# A helical minibinder against a DALR domain protein from Oenococcus oeni

The target was a DALR anticodon-binding domain-containing protein from Oenococcus oeni. Its site was a largely helical surface of aliphatic and aromatic side chains interspersed with polar and basic ones.

Target sequence: TGVTFVDEEACPIVSRLSAYPEMIKRAWQLREPSIVAKYLLSLARDFNSYYAHTKILVNNEKMQSRLSLVQGVCSVLKSGLNLLGVSAPNQM

Starting binder, 80 residues: MPDPRDIIRRLLRRIIRLLQELLRVMQAEALEAQAGGGSPEERRRRRRRYRRLRRRIIRELQREIRRVERDLRRLMRERA

The predicted pose of the binder on its target:
């Protein structure tokens, strides 16, 4: 799995990443795009804390899973920002 | 040679600040929309100003995130 050798410190990030589809569904249903922005802020904060406390660049058996985690975080951040950048029509 | 961890940390802190600013802008827009007021034309101008500001912040965020992704992938490959 993408989490076979995930550090215990990465658990908050893994949990948040897995919740992304449901967060989007909720933001869509409630028509509250700030839900997306709040989620992205929380994800960035979780990753920053993980990066500060984890030797992510150490070449060991966990390096591949950490790379996957980084790619997942960046992918979700970019996806959420893209959705926030899609404009509603000029009306209203 | 600068410590690669310090470089990435600075980028992440900048991303966090930009996300905080984005959220503040979106919240301000929502509050002003709830308060109402102004002609339809004034409301349209306000919406356009907020949209431009949001888009500018989002573009900067996308650039910074791409930098983090690129730099970490490079650094990890160099250590593999």

The binder's first helix ran along the target from Pro33 to Ala52. Its second lay against target residues from Arg66 to Leu84 and reached the loop carrying Leu57 and Asn59. All structures and outcomes were computed, not measured, with each effect judged by comparing predicted interfaces. Each variant changed binder residues in the best design so far, called the parent, and was compared with it.

## Leu61 to Ile and Arg79 to Glu

Changing Leu61 to Ile and Arg79 to Glu, both in the second helix, made the modelled interface deteriorate. Ile61 still met target Leu81, while Glu79 kept target Leu57 but lost the backbone hydrogen bond to target Asn59. Either change could have been responsible.

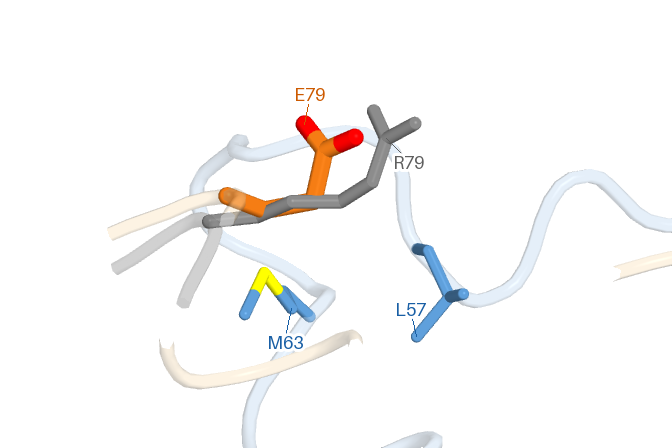
Binder Arg79 to Glu beside target Leu57 and Met63, with the old side chain gray, the new one orange and target residues blue. Throughout, dashed lines are the polar contacts of just the one model drawn; the text counts only contacts that most of the models share.

## Pro4 to Leu

With Pro4 changed to Leu, the modelled interface deteriorated. Proline had grazed target Tyr51, whereas leucine found no steady partner, and binder Arg9 lost its hydrogen bond to target Asn48. Proline often suits a helix's first turn, so its value may have been structural.

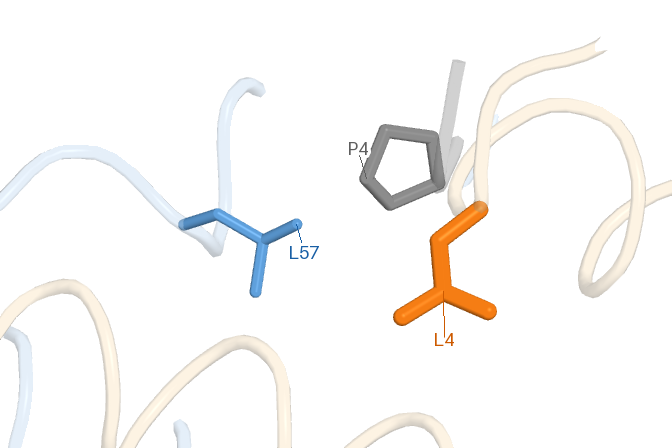
Binder Pro4 to Leu, shown with target Leu57.

## Arg51 to Ser and Leu61 to Pro

The modelled interface deteriorated when Arg51 became Ser and Leu61 became Pro. Binder position 51 had no steady contact either way, but position 61 lost target Leu81, and binder Leu75 and Arg79 left target Leu57. A mid-helix proline interrupts backbone hydrogen bonding, which could explain these distant losses.

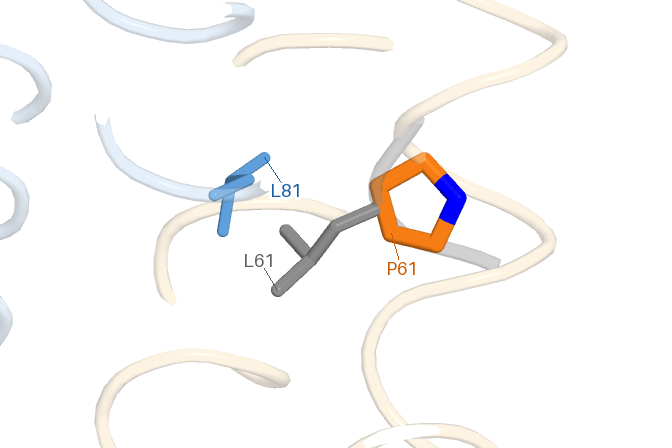
Binder Leu61 to Pro, shown with target Leu81.

## Ile15 to Val and Gln62 to Ile

Ile15 to Val, together with Gln62 to Ile, caused the modelled interface to deteriorate. Position 15 still only brushed target Ala44, and position 62 still rested on target Leu81. These contacts explained little, although binder Arg9 lost its hydrogen bond to target Asn48.

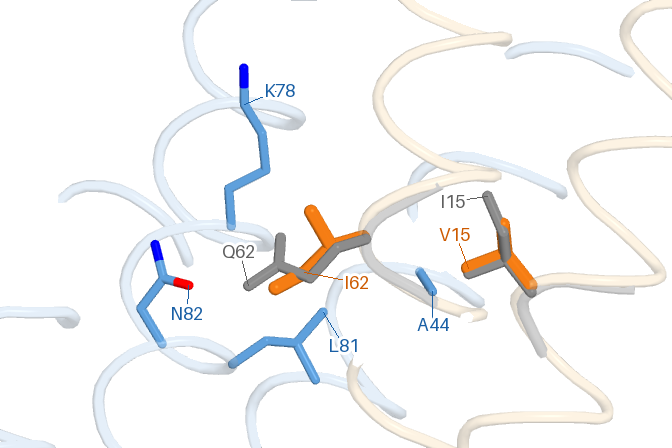
Binder Gln62 to Ile and Ile15 to Val, with target Ala44, Lys78, Leu81 and Asn82.

## Ile8 to Leu and Arg51 to Gln

In the variant combining Ile8 to Leu with Arg51 to Gln, the modelled interface deteriorated. Leu8 lay against target Tyr51 as isoleucine had, and Gln51 came within marginal reach of target Ser87 and Ala88. The contacts offered no clear cause.

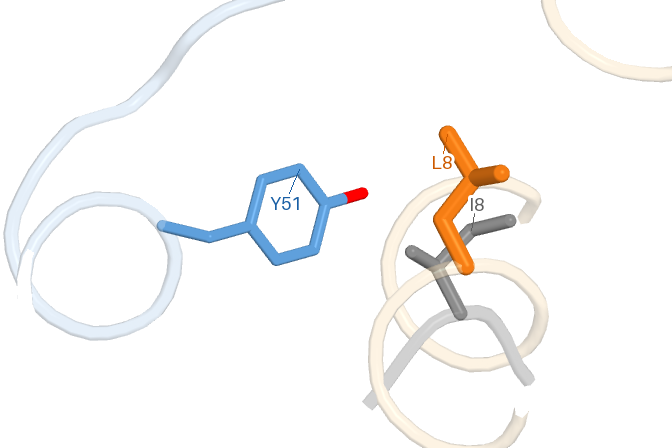
Binder Ile8 to Leu beside target Tyr51.

## Ile65 to Val

Changing Ile65 to Val improved the modelled interface greatly. In the second helix, isoleucine had touched target Cys74, Leu77 and Lys78, while valine kept only Leu77. On the first helix, however, binder Arg5 gained a hydrogen bond to the backbone of target Tyr51, and binder Leu23 gained target Ala37 and Leu41.

Valine preserves isoleucine's branching with one carbon fewer, so the reduced bulk may have let both helices settle more favorably. This variant became the parent.

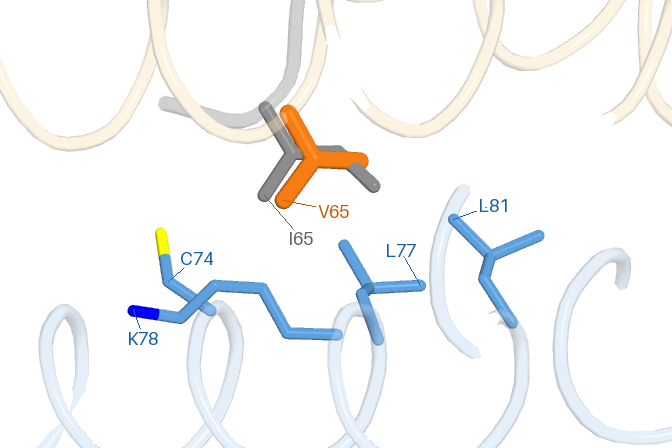
Binder Ile65 to Val among target Cys74, Leu77, Lys78 and Leu81.

## Arg51 to His

Arg51 to His left the modelled interface about the same. In the new parent, arginine skimmed target Pro89 and Asn90; histidine made no steady contact, suggesting that this fringe contributed little. The change was not kept.

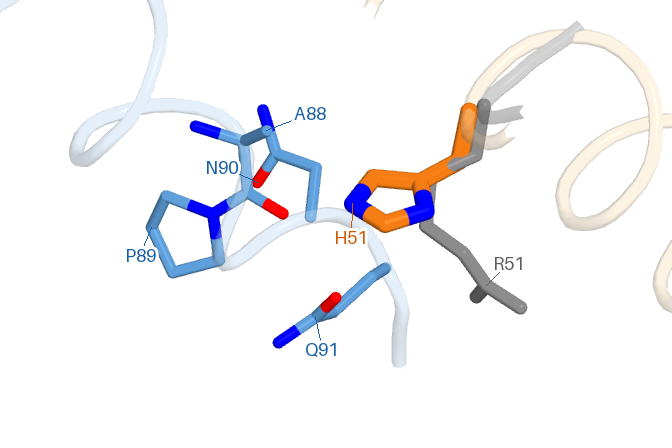
Binder Arg51 to His, with target Ala88, Pro89, Asn90 and Gln91.

## Leu61 to Tyr and Arg73 to Phe

When Leu61 became Tyr and Arg73 became Phe, the modelled interface deteriorated sharply. Tyr61 kept target Leu81 and added target Leu77, hydrogen bonding to its backbone. Phe73 extended a contact with target Gln71 to Leu67 and Val70. Elsewhere, binder Leu23, Ile58 and Gln62 lost target Leu41, Gly85 and Leu81, respectively, so the rings may have gained local contact at the expense of overall fit.

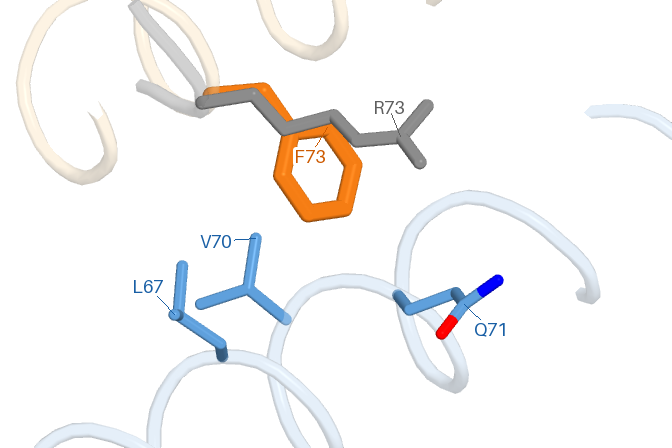
Binder Arg73 to Phe beside target Leu67, Val70 and Gln71.

## Arg79 to Asn

The modelled interface was essentially unchanged by Arg79 to Asn. Asparagine stayed against target Leu57 without the backbone hydrogen bond to target Asn59, which therefore appeared dispensable. The parent was retained.

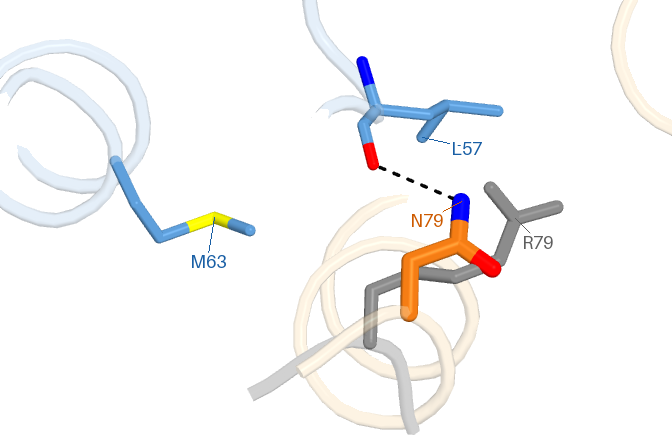
Binder Arg79 to Asn, with target Leu57 and Met63.

## Ile16 to Val

With Ile16 shortened to Val, the modelled interface held roughly steady. This first-helix position kept target Ala44 and Arg45 but no longer reached Asn48. A smaller aliphatic group seemed sufficient, though it was not carried forward.

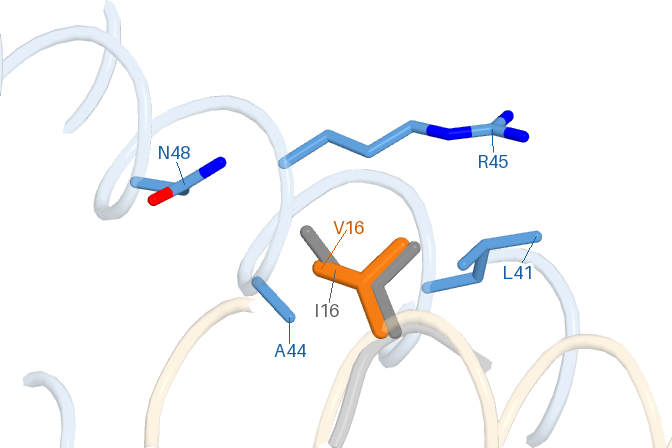
Binder Ile16 to Val, with target Leu41, Ala44, Arg45 and Asn48.

## Arg79 to Tyr

Changing Arg79 to Tyr made little difference to the modelled interface. Like asparagine, tyrosine kept target Leu57 and gave up the backbone bond to target Asn59. A positive charge thus seemed unnecessary here, although the parent kept its arginine.

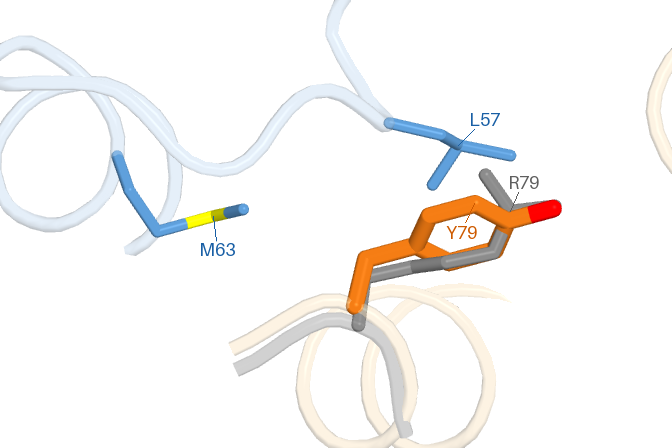
Binder Arg79 to Tyr, with target Leu57 and Met63.

## Leu12 to His and Gln62 to Tyr

Leu12 to His, paired with Gln62 to Tyr, made the modelled interface deteriorate severely. Leucine had nestled against target Phe47, Asn48 and Tyr51, whereas the more polar histidine kept only Phe47. Tyr62 met target Lys78 but gave up target Leu81 and the parent's hydrogen bond to Asn82. Poorer coverage of either hydrophobic patch could have contributed.

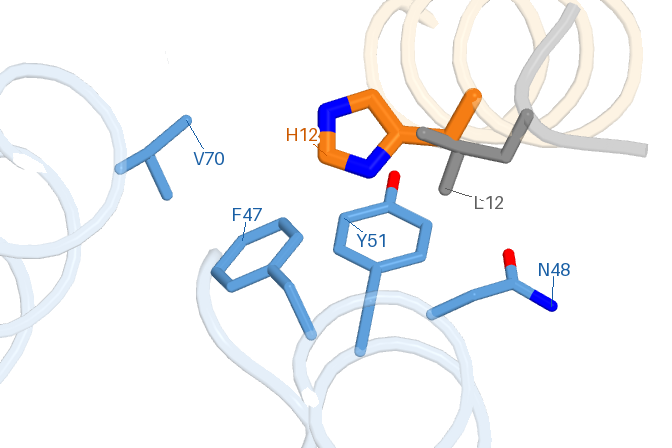
Binder Leu12 to His, with target Phe47, Asn48, Tyr51 and Val70.

## Ala80 to Tyr

The modelled interface deteriorated on changing the terminal Ala80 to Tyr. Tyrosine lay against target Asn59 and Met63, but binder positions 79 and 80 both lost their backbone hydrogen bonds to Asn59. Accommodating the ring may have displaced the chain end.

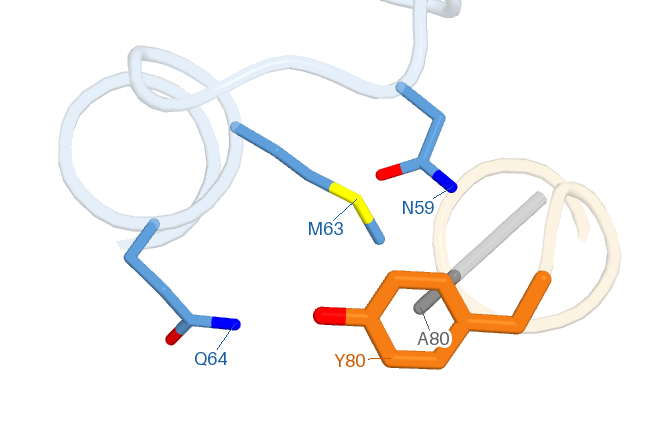
Binder Ala80 to Tyr, with target Asn59, Met63 and Gln64.

## Arg9 to Phe and Arg79 to Glu

With Arg9 changed to Phe and Arg79 to Glu, the modelled interface deteriorated greatly. Phe9 kept target Tyr51 and added Ala52, while Glu79 exchanged target Leu57 and Asn59 for Met63. The tolerated replacements at position 79 had preserved Leu57, but the earlier glutamate variant had too, so that loss was at most a partial explanation.

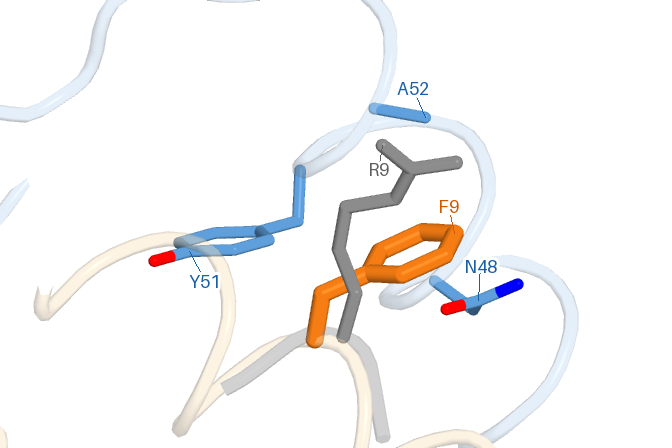
Binder Arg9 to Phe beside target Asn48, Tyr51 and Ala52.

## Arg5 to Ala and Leu12 to Phe

Combining Arg5 to Ala with Leu12 to Phe led the modelled interface to deteriorate. Ala5 still touched target Tyr51 and made a backbone hydrogen bond to it, but lacked arginine's side-chain bonds to the backbone of target Tyr51 and Ala52. Phe12 kept target Phe47 while trading Asn48 and Tyr51 for Ala44, Val73 and Leu77. Binder Leu72 lost target Phe47, possibly crowded out by the new ring.

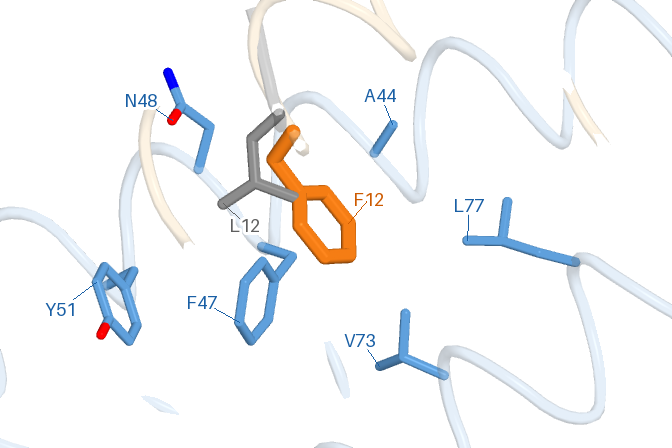
Binder Leu12 to Phe among target Ala44, Phe47, Asn48, Tyr51, Val73 and Leu77.

## Gln20 to Tyr and Gln62 to Asn

After Gln20 became Tyr and Gln62 became Asn, the modelled interface deteriorated steeply. Gln20 had rested on target Leu41, whereas tyrosine only grazed Leu41 and Arg45. Asn62 kept target Leu81 but lost the hydrogen bond to target Asn82, perhaps through shorter reach. The two effects could not be separated.

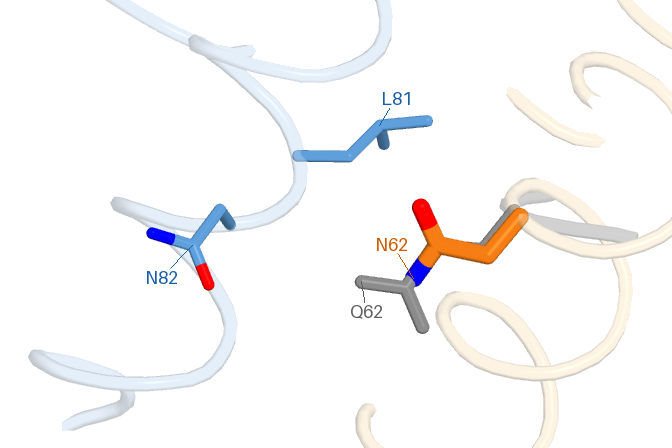
Binder Gln62 to Asn beside target Leu81 and Asn82.

## Arg54 to Lys and Gln62 to Leu

The modelled interface improved when Arg54 became Lys and Gln62 became Leu. Lys54 dropped a marginal contact with target Ala88. Leu62 gave up the hydrogen bond to target Asn82 but lay against both Lys78 and Leu81, and binder Val65 reached target Cys74 and Lys78. Binder Arg5 also gained a hydrogen bond to the backbone of target Thr54.

Leucine plausibly suited the nonpolar surface formed by target Leu81 and the hydrocarbon stem of Lys78, although neither change was tested alone. Both passed into the new parent.

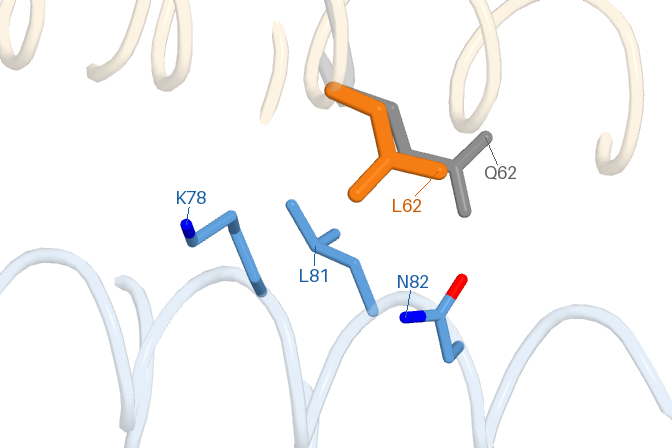
Binder Gln62 to Leu beside target Lys78, Leu81 and Asn82.

## Ile58 to Trp

Changing Ile58 to Trp made the modelled interface deteriorate. Isoleucine had covered target Leu81 and Leu84; tryptophan kept Leu81 and hydrogen bonded to its backbone, but traded Leu84 for Gly85. Far away, binder Arg5 lost its bond to target Thr54, suggesting that the large ring shifted the binder.

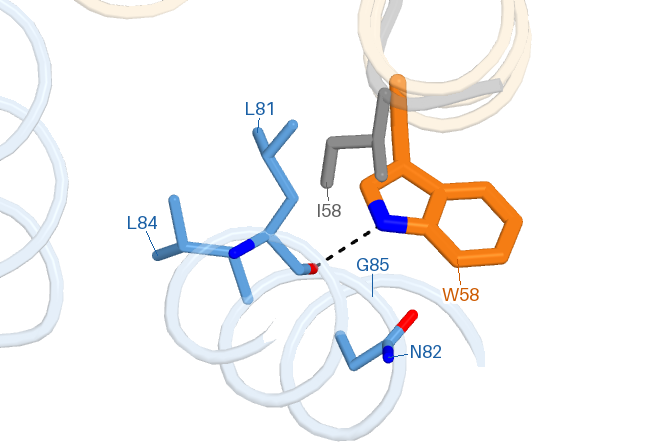
Binder Ile58 to Trp, with target Leu81, Asn82, Leu84 and Gly85.

## The final design

The best design carried Ile65 to Val, Arg54 to Lys and Gln62 to Leu. Its modelled interface was greatly improved over the start and was predicted with confidence.

Final sequence: MPDPRDIIRRLLRRIIRLLQELLRVMQAEALEAQAGGGSPEERRRRRRRYRRLKRRIIRELLREVRRVERDLRRLMRERA

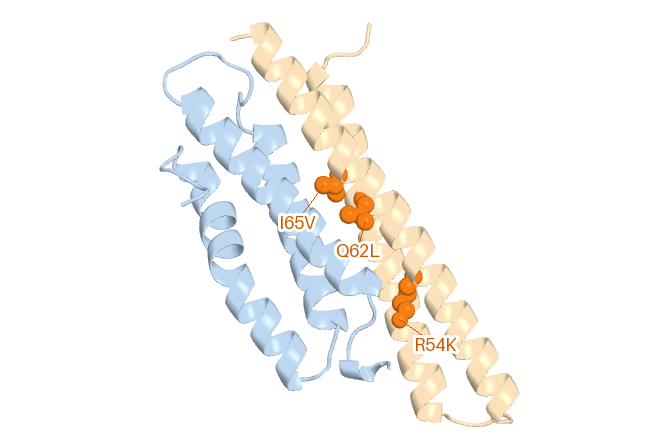
The final complex, with the target pale blue, the binder pale orange and side chains that differ from the start as orange spheres.

## What this target wants from a binder

The predictions favored two helices presenting mostly aliphatic side chains. On the first, binder Ile8 and Leu12 covered the target's aromatic patch at Phe47 and Tyr51, while Arg5 and Arg9 supplied hydrogen bonds around it. Binder Ile16, for which valine also served, continued the contact with Leu19, Gln20, Leu23 and Met26 toward target Pro33.

On the second helix, the clearest preference was for valine over isoleucine at position 65, facing target Leu77. Binder Ile58, Leu61 and Leu62 gathered around target Leu81, Glu69 formed a salt bridge with target Lys78, and binder Leu72, Leu75 and Met76 extended the nonpolar face. Binder positions 51 and 79 tolerated some variation.

The predictions disfavored large rings at binder positions 58 and 80, and leucine in place of Pro4. Paired changes argued less directly against rings at 9, 12, 20, 61, 62 and 73, proline at 61 and glutamate at 79. Overall, they favored modestly sized side chains that appeared to let both helices sit against the target together.